# Recognizing a helix-turn-helix domain protein with a helical minibinder

A phenylalanine sits in a loop just beyond a methionine-rich helix of the target, a helix-turn-helix domain protein. Its ring extends a nonpolar surface bordered by charged side chains, and a 79-residue minibinder lays its second and third helices across this site. Every structure and outcome here is computed, a plausible guess rather than a measurement.

Target sequence: MDVKDILKNRRIEKQLTLDDVGRLVGVSAATISRWESGDIANMKRDKIVKLANALDISPAVIMGWNETDSSNNIPDQDPDIRRIERARQNMPEADKKFMMQMLERSFSEYFEDDGLDDPD

Starting binder: SPSPEEGAIALALVLKHIEESEPKLRRAARKSPRSLIIDATLVMIEVLAMSRELQVPEEDKQKAADALVGMILQIKKDN

In silico complex, binder last:
């Protein structure tokens, strides 16, 4: 599901009109309609933050990345991965370590290989 | 800090949440390994948040972790 569909579905889910969202973000309803049709490449960062707050979603979802602006990194676009990272950032450090230990125990095949880490 | 009885109740509630997550994790495993990793991570986050909110004793947090890891490993083996 790409960003334009997320924006529209979330607005409808919250029972907001295009005009309601436009008032919250500081743009016209027509602008919201254009964003929901996929015309988001020129969305400025302050509008991204306001839209995220209005729809109660992470700005990272909207930025979905707006995409890939800097260098040629292409980050993982999965919304669940972004949700996981936000949750990690809000965790106490001890919980992060505990979660990582559980992941390493449950999915050791994904952690051991990289042979690219420090040798023993 | 919780009494021994309160700590046992807190641990039991977390273990119940883990058990109730099993169908979701089994569905995710049937979809793909990636889906299982994602959903298992979300359950881990929920378990840690519940453990903090319910004040599960630190020594009992390992018991909850062992239960969740054991469930995930069994799901992978069955799948």
């Amino acid at each position: 599901m790409d960003v334009k569909d997320i924006l529209k579905n979330r607005r409808i889910e919250k029972q907001l009109t295009l005009d309601d969202v436009g008032r919250l973000v500081g743009v016209s309803a027509a602008t919201i309609s254009r964003w929901e049709s996929g015309d988001i490449a020129n969305m400025k960062r302050d509008k991204i933050v306001k839209l995220a707050n209005a729809l109660d979603i992470s700005p990272a979802v909207i930025m979905g990345w707006n995409e890939t602006d800097s260098s040629n990194n292409i980050p993982d676009q999965d919304p669940d991965i972004r949700r996981i990272e936000r949750a990690r950032q809000n965790m106490p450090e001890a919980d992060k370590k505990f979660m990582m230990q559980m992941l390493e125990r449950s999915f050791s095949e994904y952690f051991e290989d990289d042979g690219l880490d420090d040798p023993d | 800090s919780p009494s021994p009885e309160e700590g046992a109740i807190a641990l039991a509630l977390v273990l119940k949440h883990i058990e109730e997550s099993e169908p979701k994790l089994r569905r995710a495993a049937r979809k793909s390994p990636r889906s299982l990793i994602i959903d298992a991570t979300l359950v881990m986050i929920e378990v840690l948040a519940m453990s903090r909110e319910l004040q599960v004793p630190e020594e009992d947090k390992q018991k909850a972790a062992d239960a969740l890891v054991g469930m995930i490993l069994q799901i992978k083996k069955d799948n």

Each mutant is made from the running best, initially the starting binder, and compared with it. Edited residues always belong to the binder, and the residues they touch belong to the target.

## 1. Thr41, Val69 and Lys76

The first mutant has tryptophan in place of Thr41, aspartate in place of Val69 and asparagine in place of Lys76. Thr41 touches Ile84, and Val69 touches Met102 and Arg105. Lys76 lies against Phe107, pairs with Glu109 and hydrogen-bonds to the Ser106 backbone.

The calculation strongly disfavors this combination and finds no reliable binding arrangement. Crowding, a charge beside nonpolar surface and a lost salt bridge could all contribute.

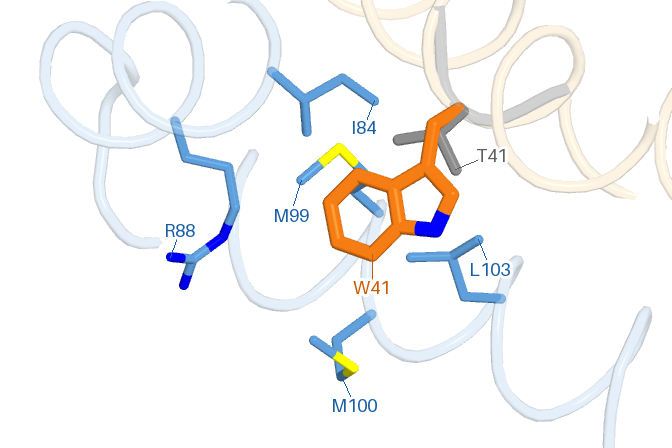
Tryptophan (orange) in place of Thr41 (gray), overlaid on the earlier pose, with target Ile84, Met99 and Leu103 (blue). Throughout, dashed lines are the polar contacts of just the one model drawn; the text follows the consensus of the predictions, so the two can differ.

## 2. Met44

Leucine goes in place of Met44, which reaches from helix 2 to Met99, Met102 and Leu103.

The modelled interaction gets weaker. Leucine keeps those partners, but binder Leu48 loses Asp95 and Met102. A branched side chain may adapt less readily than methionine and disturb its neighbor.

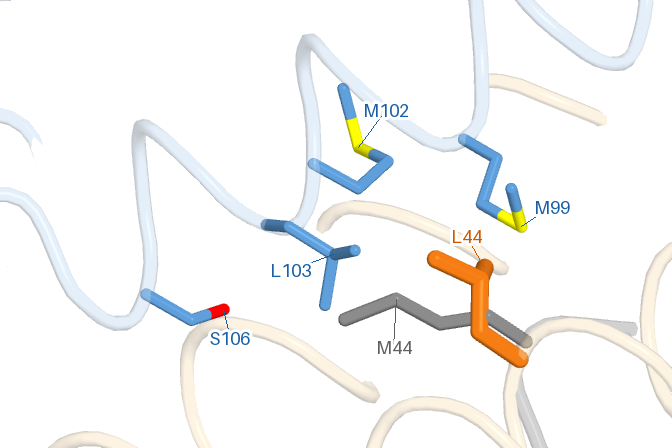
Leucine in place of Met44, with target Met99, Met102 and Leu103.

## 3. Ser51, Asp60 and Ala67

This mutant carries methionine in place of Ser51, asparagine in place of Asp60 and valine in place of Ala67. None of the original residues consistently touches the target.

The modelled interaction gets much stronger, and all three edits enter the running best. Met51 only grazes Phe98, and the other two remain out of contact. Elsewhere, binder Arg34 gains hydrogen bonds to the backbone of target Val61 and Met63 and rests against Trp65, while binder Lys61 and Gln62 leave Phe98. The benefit may be indirect, and no single edit can claim it.

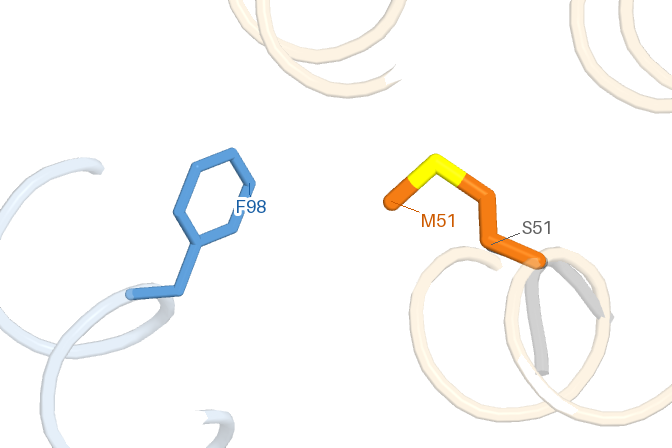
Methionine in place of Ser51 near target Phe98, with the old binder overlaid on the new pose.

## 4. Met51

Alanine in place of Met51 shortens the side chain that brushes Phe98.

The calculation is indifferent, so methionine stays. Alanine makes no lasting contact, while binder Lys61 regains Phe98 and pairs with Asp95. Methionine's light touch appears unnecessary for the preceding gain.

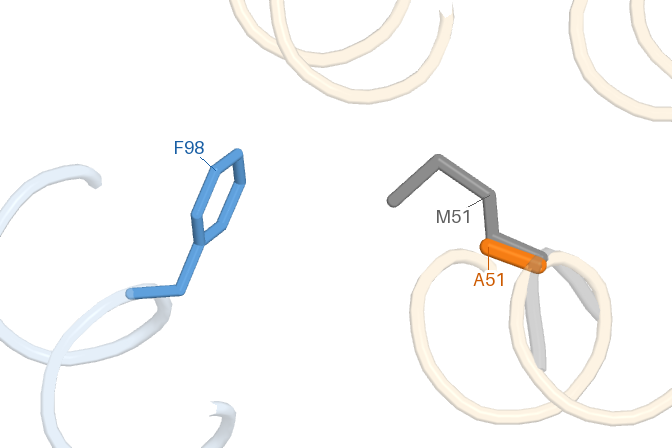
Alanine in place of Met51, with target Phe98.

## 5. Pro33, Thr41 and Met44

Helix 2 receives lysine in place of Pro33, tyrosine in place of Thr41 and tryptophan in place of Met44. Pro33 skims Glu67, Thr41 meets Ala60 and Ile84, and Met44 meets Met99, Met102 and Leu103.

Predicted binding is about level, and the edits are not kept. Lys33 forms salt bridges with Glu67 and Glu109, Tyr41 hydrogen-bonds to Ser58, and Trp44 extends to Ser106 and Phe107. These gains may be offset as Lys33 approaches the target's positive Arg45, and binder Ile45 and Leu48 lose Met99 and Met102, respectively.

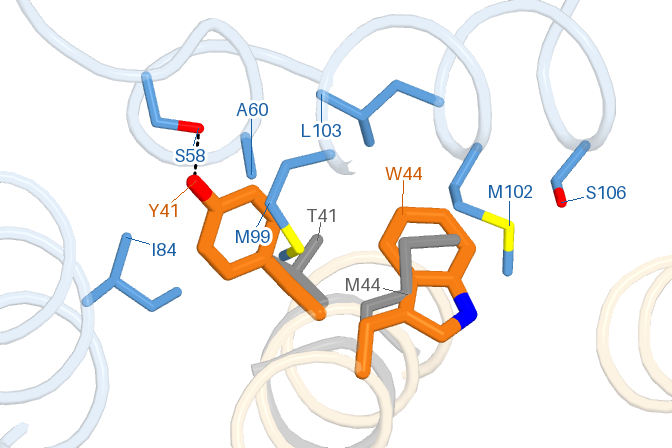
Tyrosine in place of Thr41 and tryptophan in place of Met44, with target Ser58, Ile84, Met99 and Leu103.

## 6. Ile37, Asp66 and Leu73

The edits are serine in place of Ile37, glutamate in place of Asp66 and tryptophan in place of Leu73. Ile37 nestles among Ala60, Met63, Phe107 and Tyr110, Asp66 pairs with Arg105, and Leu73 touches Ser106.

The mutant is disfavored by the calculation. Ser37 hydrogen-bonds to Trp65 and Trp73 to the Arg105 backbone, but the salt bridge goes, and binder Arg34 trades Val61 and Met63 for other partners. The new polar contacts probably fail to repay these losses and the reduced nonpolar packing.

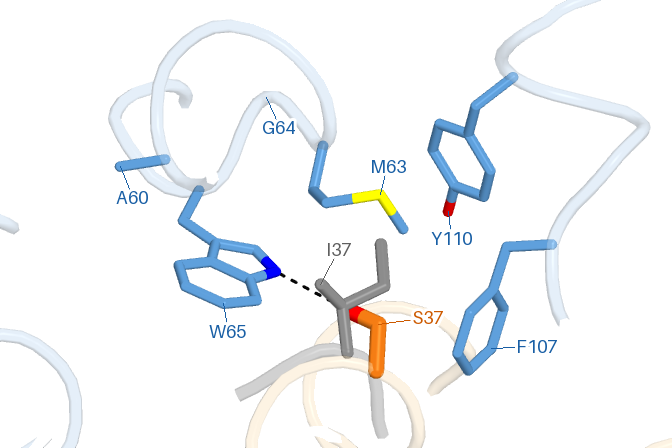
Serine in place of Ile37, with target Met63, Trp65, Phe107 and Tyr110.

## 7. Met44, Ile45 and Ile72

Leucine in place of Met44 returns, with valine in place of Ile45 and methionine in place of Ile72. Met44 lies on the methionine-rich helix, Ile45 touches Ile84, Ala87 and Met99, and Ile72 touches Ser106 and Phe107.

A much weaker modelled interaction results. Positions 44 and 72 keep their partners, Val45 exchanges Ile84 for Met91, and binder Leu48 again loses Met102. Leucine, unfavorable alone, likely explains part of the decline.

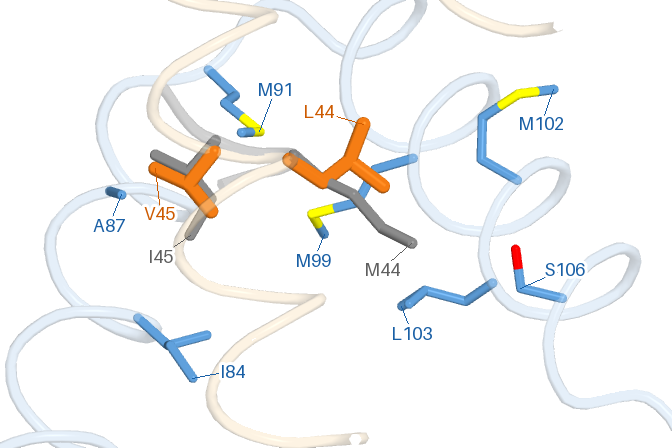
Leucine in place of Met44 and valine in place of Ile45, with target Ile84, Met91, Met99 and Met102.

## 8. Arg34, Ile45 and Ala65

Here serine stands in place of Arg34, proline in place of Ile45 and threonine in place of Ala65. Arg34 holds the target between Val61 and Trp65, Ile45 contacts Ile84, Ala87 and Met99, and Ala65 faces Phe98 and Met102.

The calculation disfavors the set heavily. Ser34 makes no stable contact, binder Ile37 loses Ala60 and Met63, and Pro45 swaps Ile84 for Met91. Thr65 keeps alanine's partners. Lost hydrogen bonds and proline's tendency to distort helices are both plausible causes.

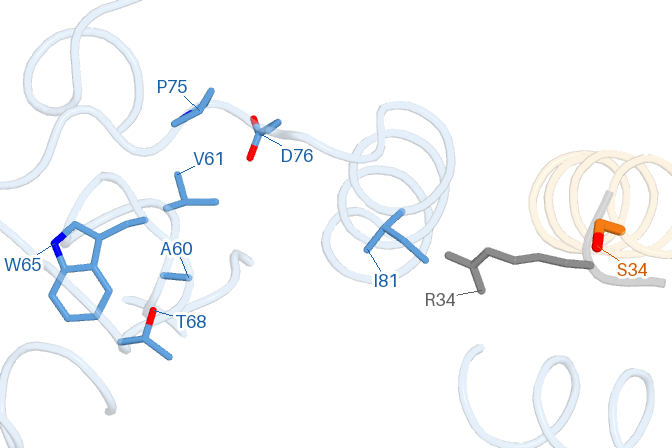
Serine in place of Arg34, with target Ala60, Val61 and Trp65.

## 9. Leu42, Ile45 and Lys76

This mutant combines glutamate in place of Leu42, valine in place of Ile45 and tyrosine in place of Lys76. Leu42 touches Asp80, Arg83 and, like Ile45, Ile84. Lys76 engages Ser106, Phe107 and Glu109.

The modelled interaction weakens sharply. Glu42 gains a salt bridge with Arg83, but Val45 leaves Ile84, Tyr76 touches only Tyr110, and binder Arg34 loses Val61 and Trp65. The new charge pair apparently cannot cover such scattered losses.

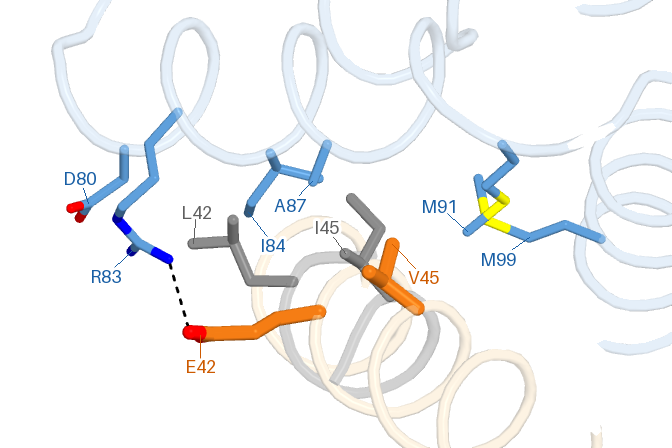
Valine in place of Ile45 and glutamate in place of Leu42, with target Arg83, Ile84 and Met91.

## 10. Ile45

Threonine in place of Ile45 puts a hydroxyl group at the position facing Ile84, Ala87 and Met99.

Little changes in predicted binding, and isoleucine is retained. Threonine touches Ala87 and Met91, and binder Leu48 also reaches Met91, perhaps compensating. Losing Ile84 here is therefore unlikely by itself to explain the valine-containing mutants.

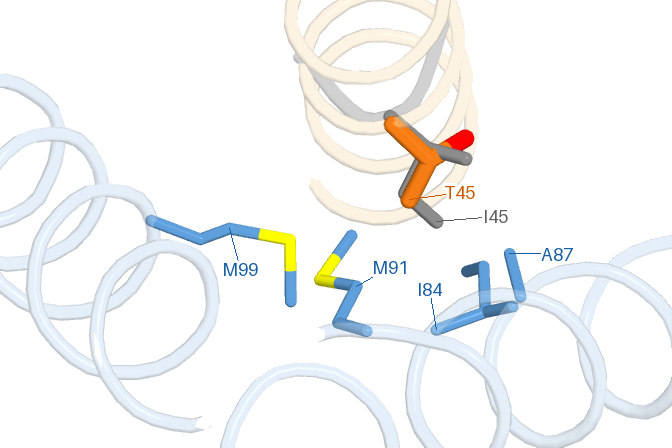
Threonine in place of Ile45, with target Ile84, Ala87, Met91 and Met99.

## 11. Thr41

The sole edit is leucine in place of Thr41, which sits against Ala60 and Ile84.

It is strongly disfavored by the calculation. Leucine touches Ile84 and Leu103, the binder shifts, and its Arg34 loses the backbone hydrogen bonds. Leucine's shape or lack of a hydroxyl may unseat the helix. Size alone is a doubtful explanation, since tyrosine is tolerated in mutant 5, albeit with other edits.

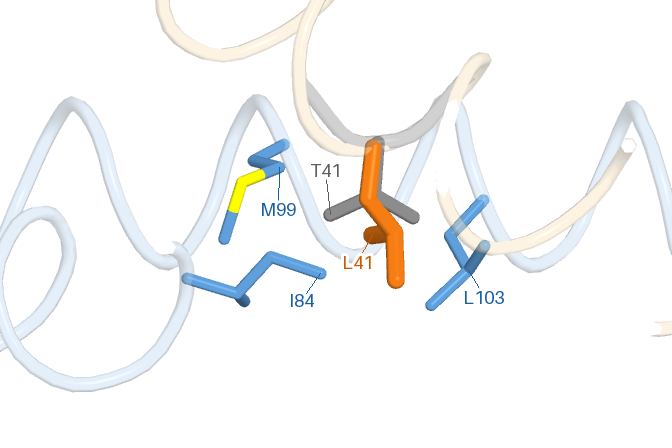
Leucine in place of Thr41 near target Ile84, Met99 and Leu103, with the old binder overlaid on the new pose.

## 12. Leu48, Arg52 and Lys76

Asparagine goes in place of Leu48, and phenylalanine in place of both Arg52 and Lys76. Leu48 contacts Asp95, Phe98, Met99 and Met102, while Arg52 and Lys76 form salt bridges with Asp95 and Glu109, respectively.

The modelled interaction becomes far weaker, with no dependable placement of the binder. Removing a central nonpolar side chain together with both flanking charge pairs probably leaves too little to orient it.

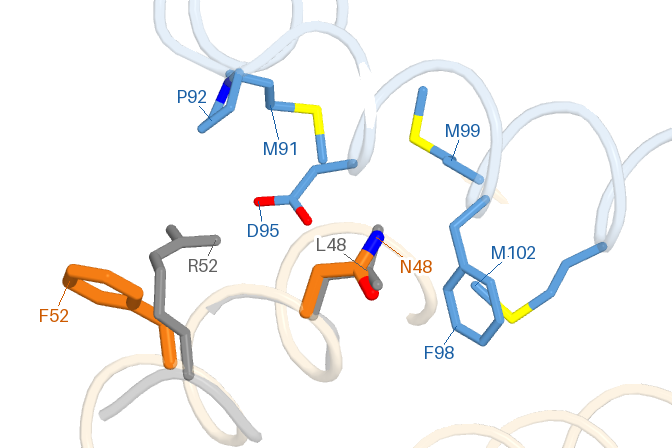
Asparagine in place of Leu48 and phenylalanine in place of Arg52, with target Asp95, Phe98, Met99 and Met102.

## 13. Arg34, Leu42 and Ala65

The binder takes alanine in place of Arg34, lysine in place of Leu42 and glutamine in place of Ala65. Arg34 bonds to Val61 and Met63, Leu42 covers Asp80, Arg83 and Ile84, and Ala65 meets Phe98 and Met102.

By a wide margin, the calculation disfavors this mutant. Lys42 pairs with Asp80 and Gln65 keeps alanine's partners, but Ala34 falls out of contact and binder Ile37 loses Ala60 and Met63. The resemblance to mutant 8 suggests that arginine steadies this region, although neither mutant isolates it.

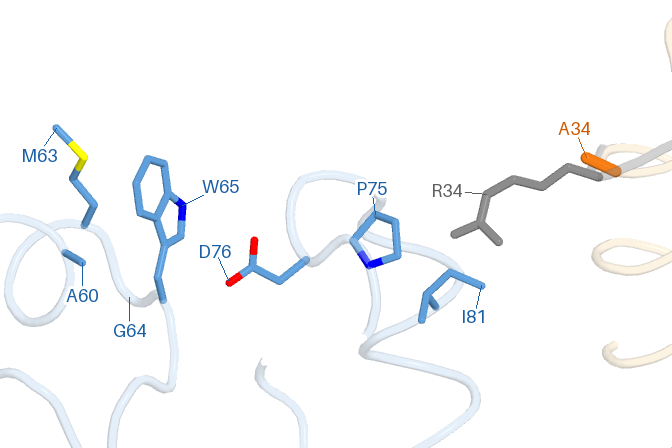
Alanine in place of Arg34, with target Met63, Gly64 and Trp65.

## 14. Ile72

On helix 3, glutamine goes in place of Ile72, which rests against Ser106 and Phe107.

The edit is favored by the calculation and joins the running best. Glutamine gives up Phe107 but stays against Ser106 and hydrogen-bonds to it. An amide plausibly suits this small polar residue better than a hydrocarbon does.

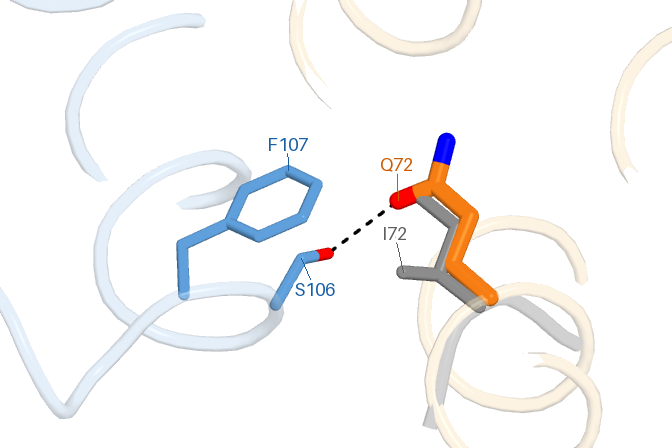
Glutamine in place of Ile72, with target Ser106 and Phe107.

## 15. Met44

Glutamine in place of Met44 brings a polar side chain of similar length to the position contacting Met99, Met102 and Leu103.

The modelled interaction holds roughly steady, and methionine remains. Glutamine touches only Met102, while binder Ile45 gains Met91. Compared with leucine, this suggests that a flexible, unbranched shape matters more here than retaining every contact.

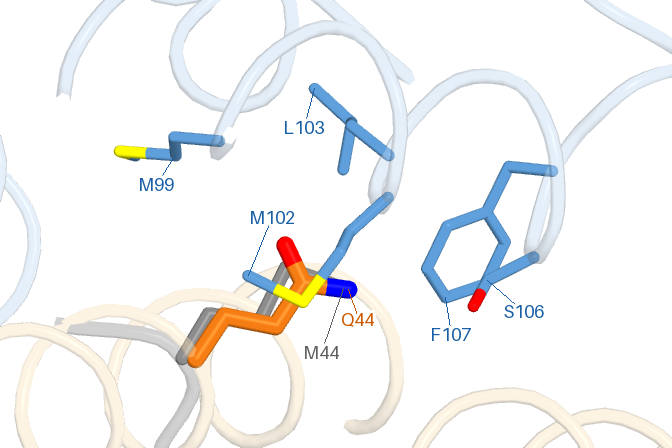
Glutamine in place of Met44, with target Met99, Met102 and Leu103.

## 16. Met44

Isoleucine in place of Met44 presents a side chain branched near the backbone to the same three target residues.

This time the modelled interaction gets weaker. Isoleucine keeps all of methionine's partners, so the contacts do not explain the loss. As with leucine, a branched aliphatic shape may fit awkwardly.

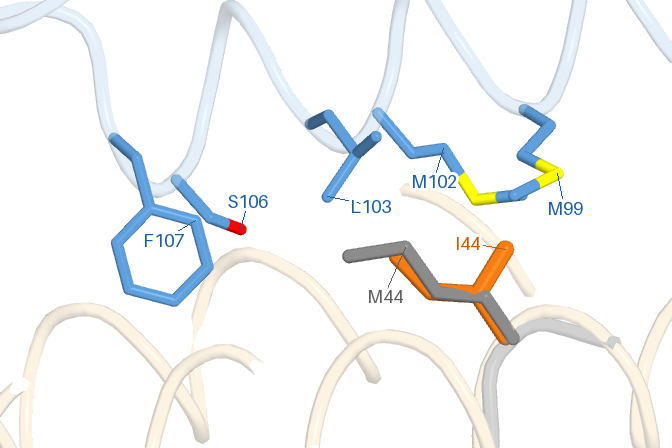
Isoleucine in place of Met44, with target Met99, Met102 and Leu103.

## 17. Asp66

Tyrosine stands in place of Asp66, the salt-bridge partner of Arg105.

The calculation shows no clear preference, so aspartate stays. Tyrosine makes only glancing contact with Arg105, and binder Gln62 regains Phe98. The salt bridge seems dispensable, perhaps because water competes for its charges.

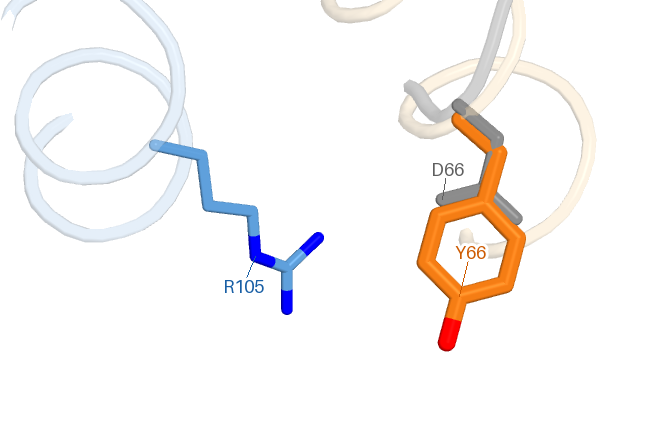
Tyrosine in place of Asp66, with target Arg105.

## 18. His17, Met71 and Gln72

Lysine goes in place of both His17 and Met71, neither in regular contact with the target, and isoleucine in place of Gln72, which hydrogen-bonds to Ser106.

Predicted binding is essentially unchanged, and the running best stands. Ile72 loses the hydrogen bond and recovers Phe107. Mutant 14 implies a cost for this reversal, so either the lysines compensate indirectly or glutamine's advantage is less secure than it seems.

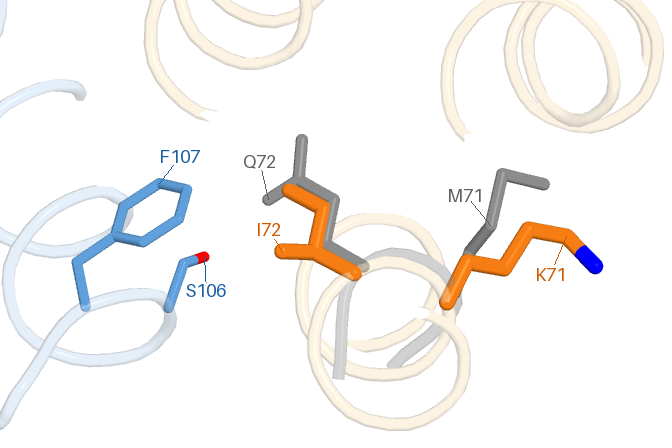
Isoleucine in place of Gln72 and lysine in place of Met71, with target Ser106 and Phe107.

## What the target asks of a binder

The best design overall is mutant 14, strongly favored over the start by the calculation and with a confidently predicted interface. It carries methionine in place of Ser51, asparagine in place of Asp60, valine in place of Ala67 and glutamine in place of Ile72.

Final binder: SPSPEEGAIALALVLKHIEESEPKLRRAARKSPRSLIIDATLVMIEVLAMMRELQVPEENKQKAADVLVGMQLQIKKDN

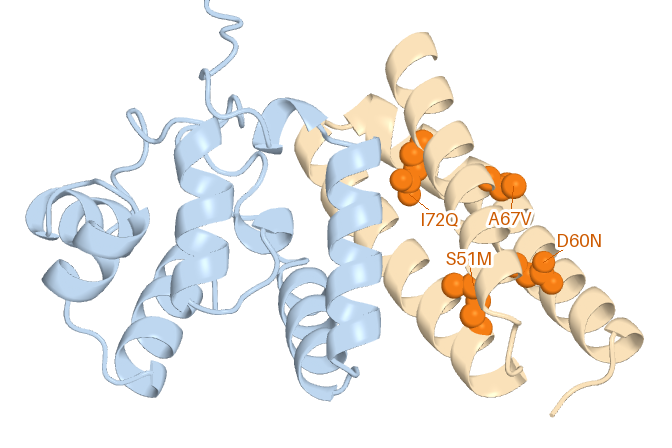
The final complex, with the target pale blue, the binder pale orange and side chains that differ from the start as orange spheres.

The predictions favor a largely nonpolar face on binder helix 2, with Leu36, Ile37 and Ala40 around target Phe107, Ile38 and Leu42 against target Ile84, and Met44 and Leu48 along the methionine-rich helix. Shape appears to count as much as hydrophobicity. Binder position 41 prefers threonine to leucine, position 44 accepts methionine or glutamine, and position 45 accepts isoleucine or threonine.

Around this face, they favor long polar side chains: binder Arg34 at the backbone of target Val61 and Met63, and probably binder Gln72 at target Ser106. Binder Arg52 and Lys76, paired with target Asp95 and Glu109, also seem worth keeping, though like Arg34 they are edited only in combinations. The charge at binder position 66 is negotiable.

The predictions argue against leucine at binder position 41 and leucine or isoleucine at 44. With less certainty, they discourage proline in the middle of helix 2, small polar residues at 37 or 48, and any new salt bridge that comes at the expense of binder Arg34's hold on the target backbone.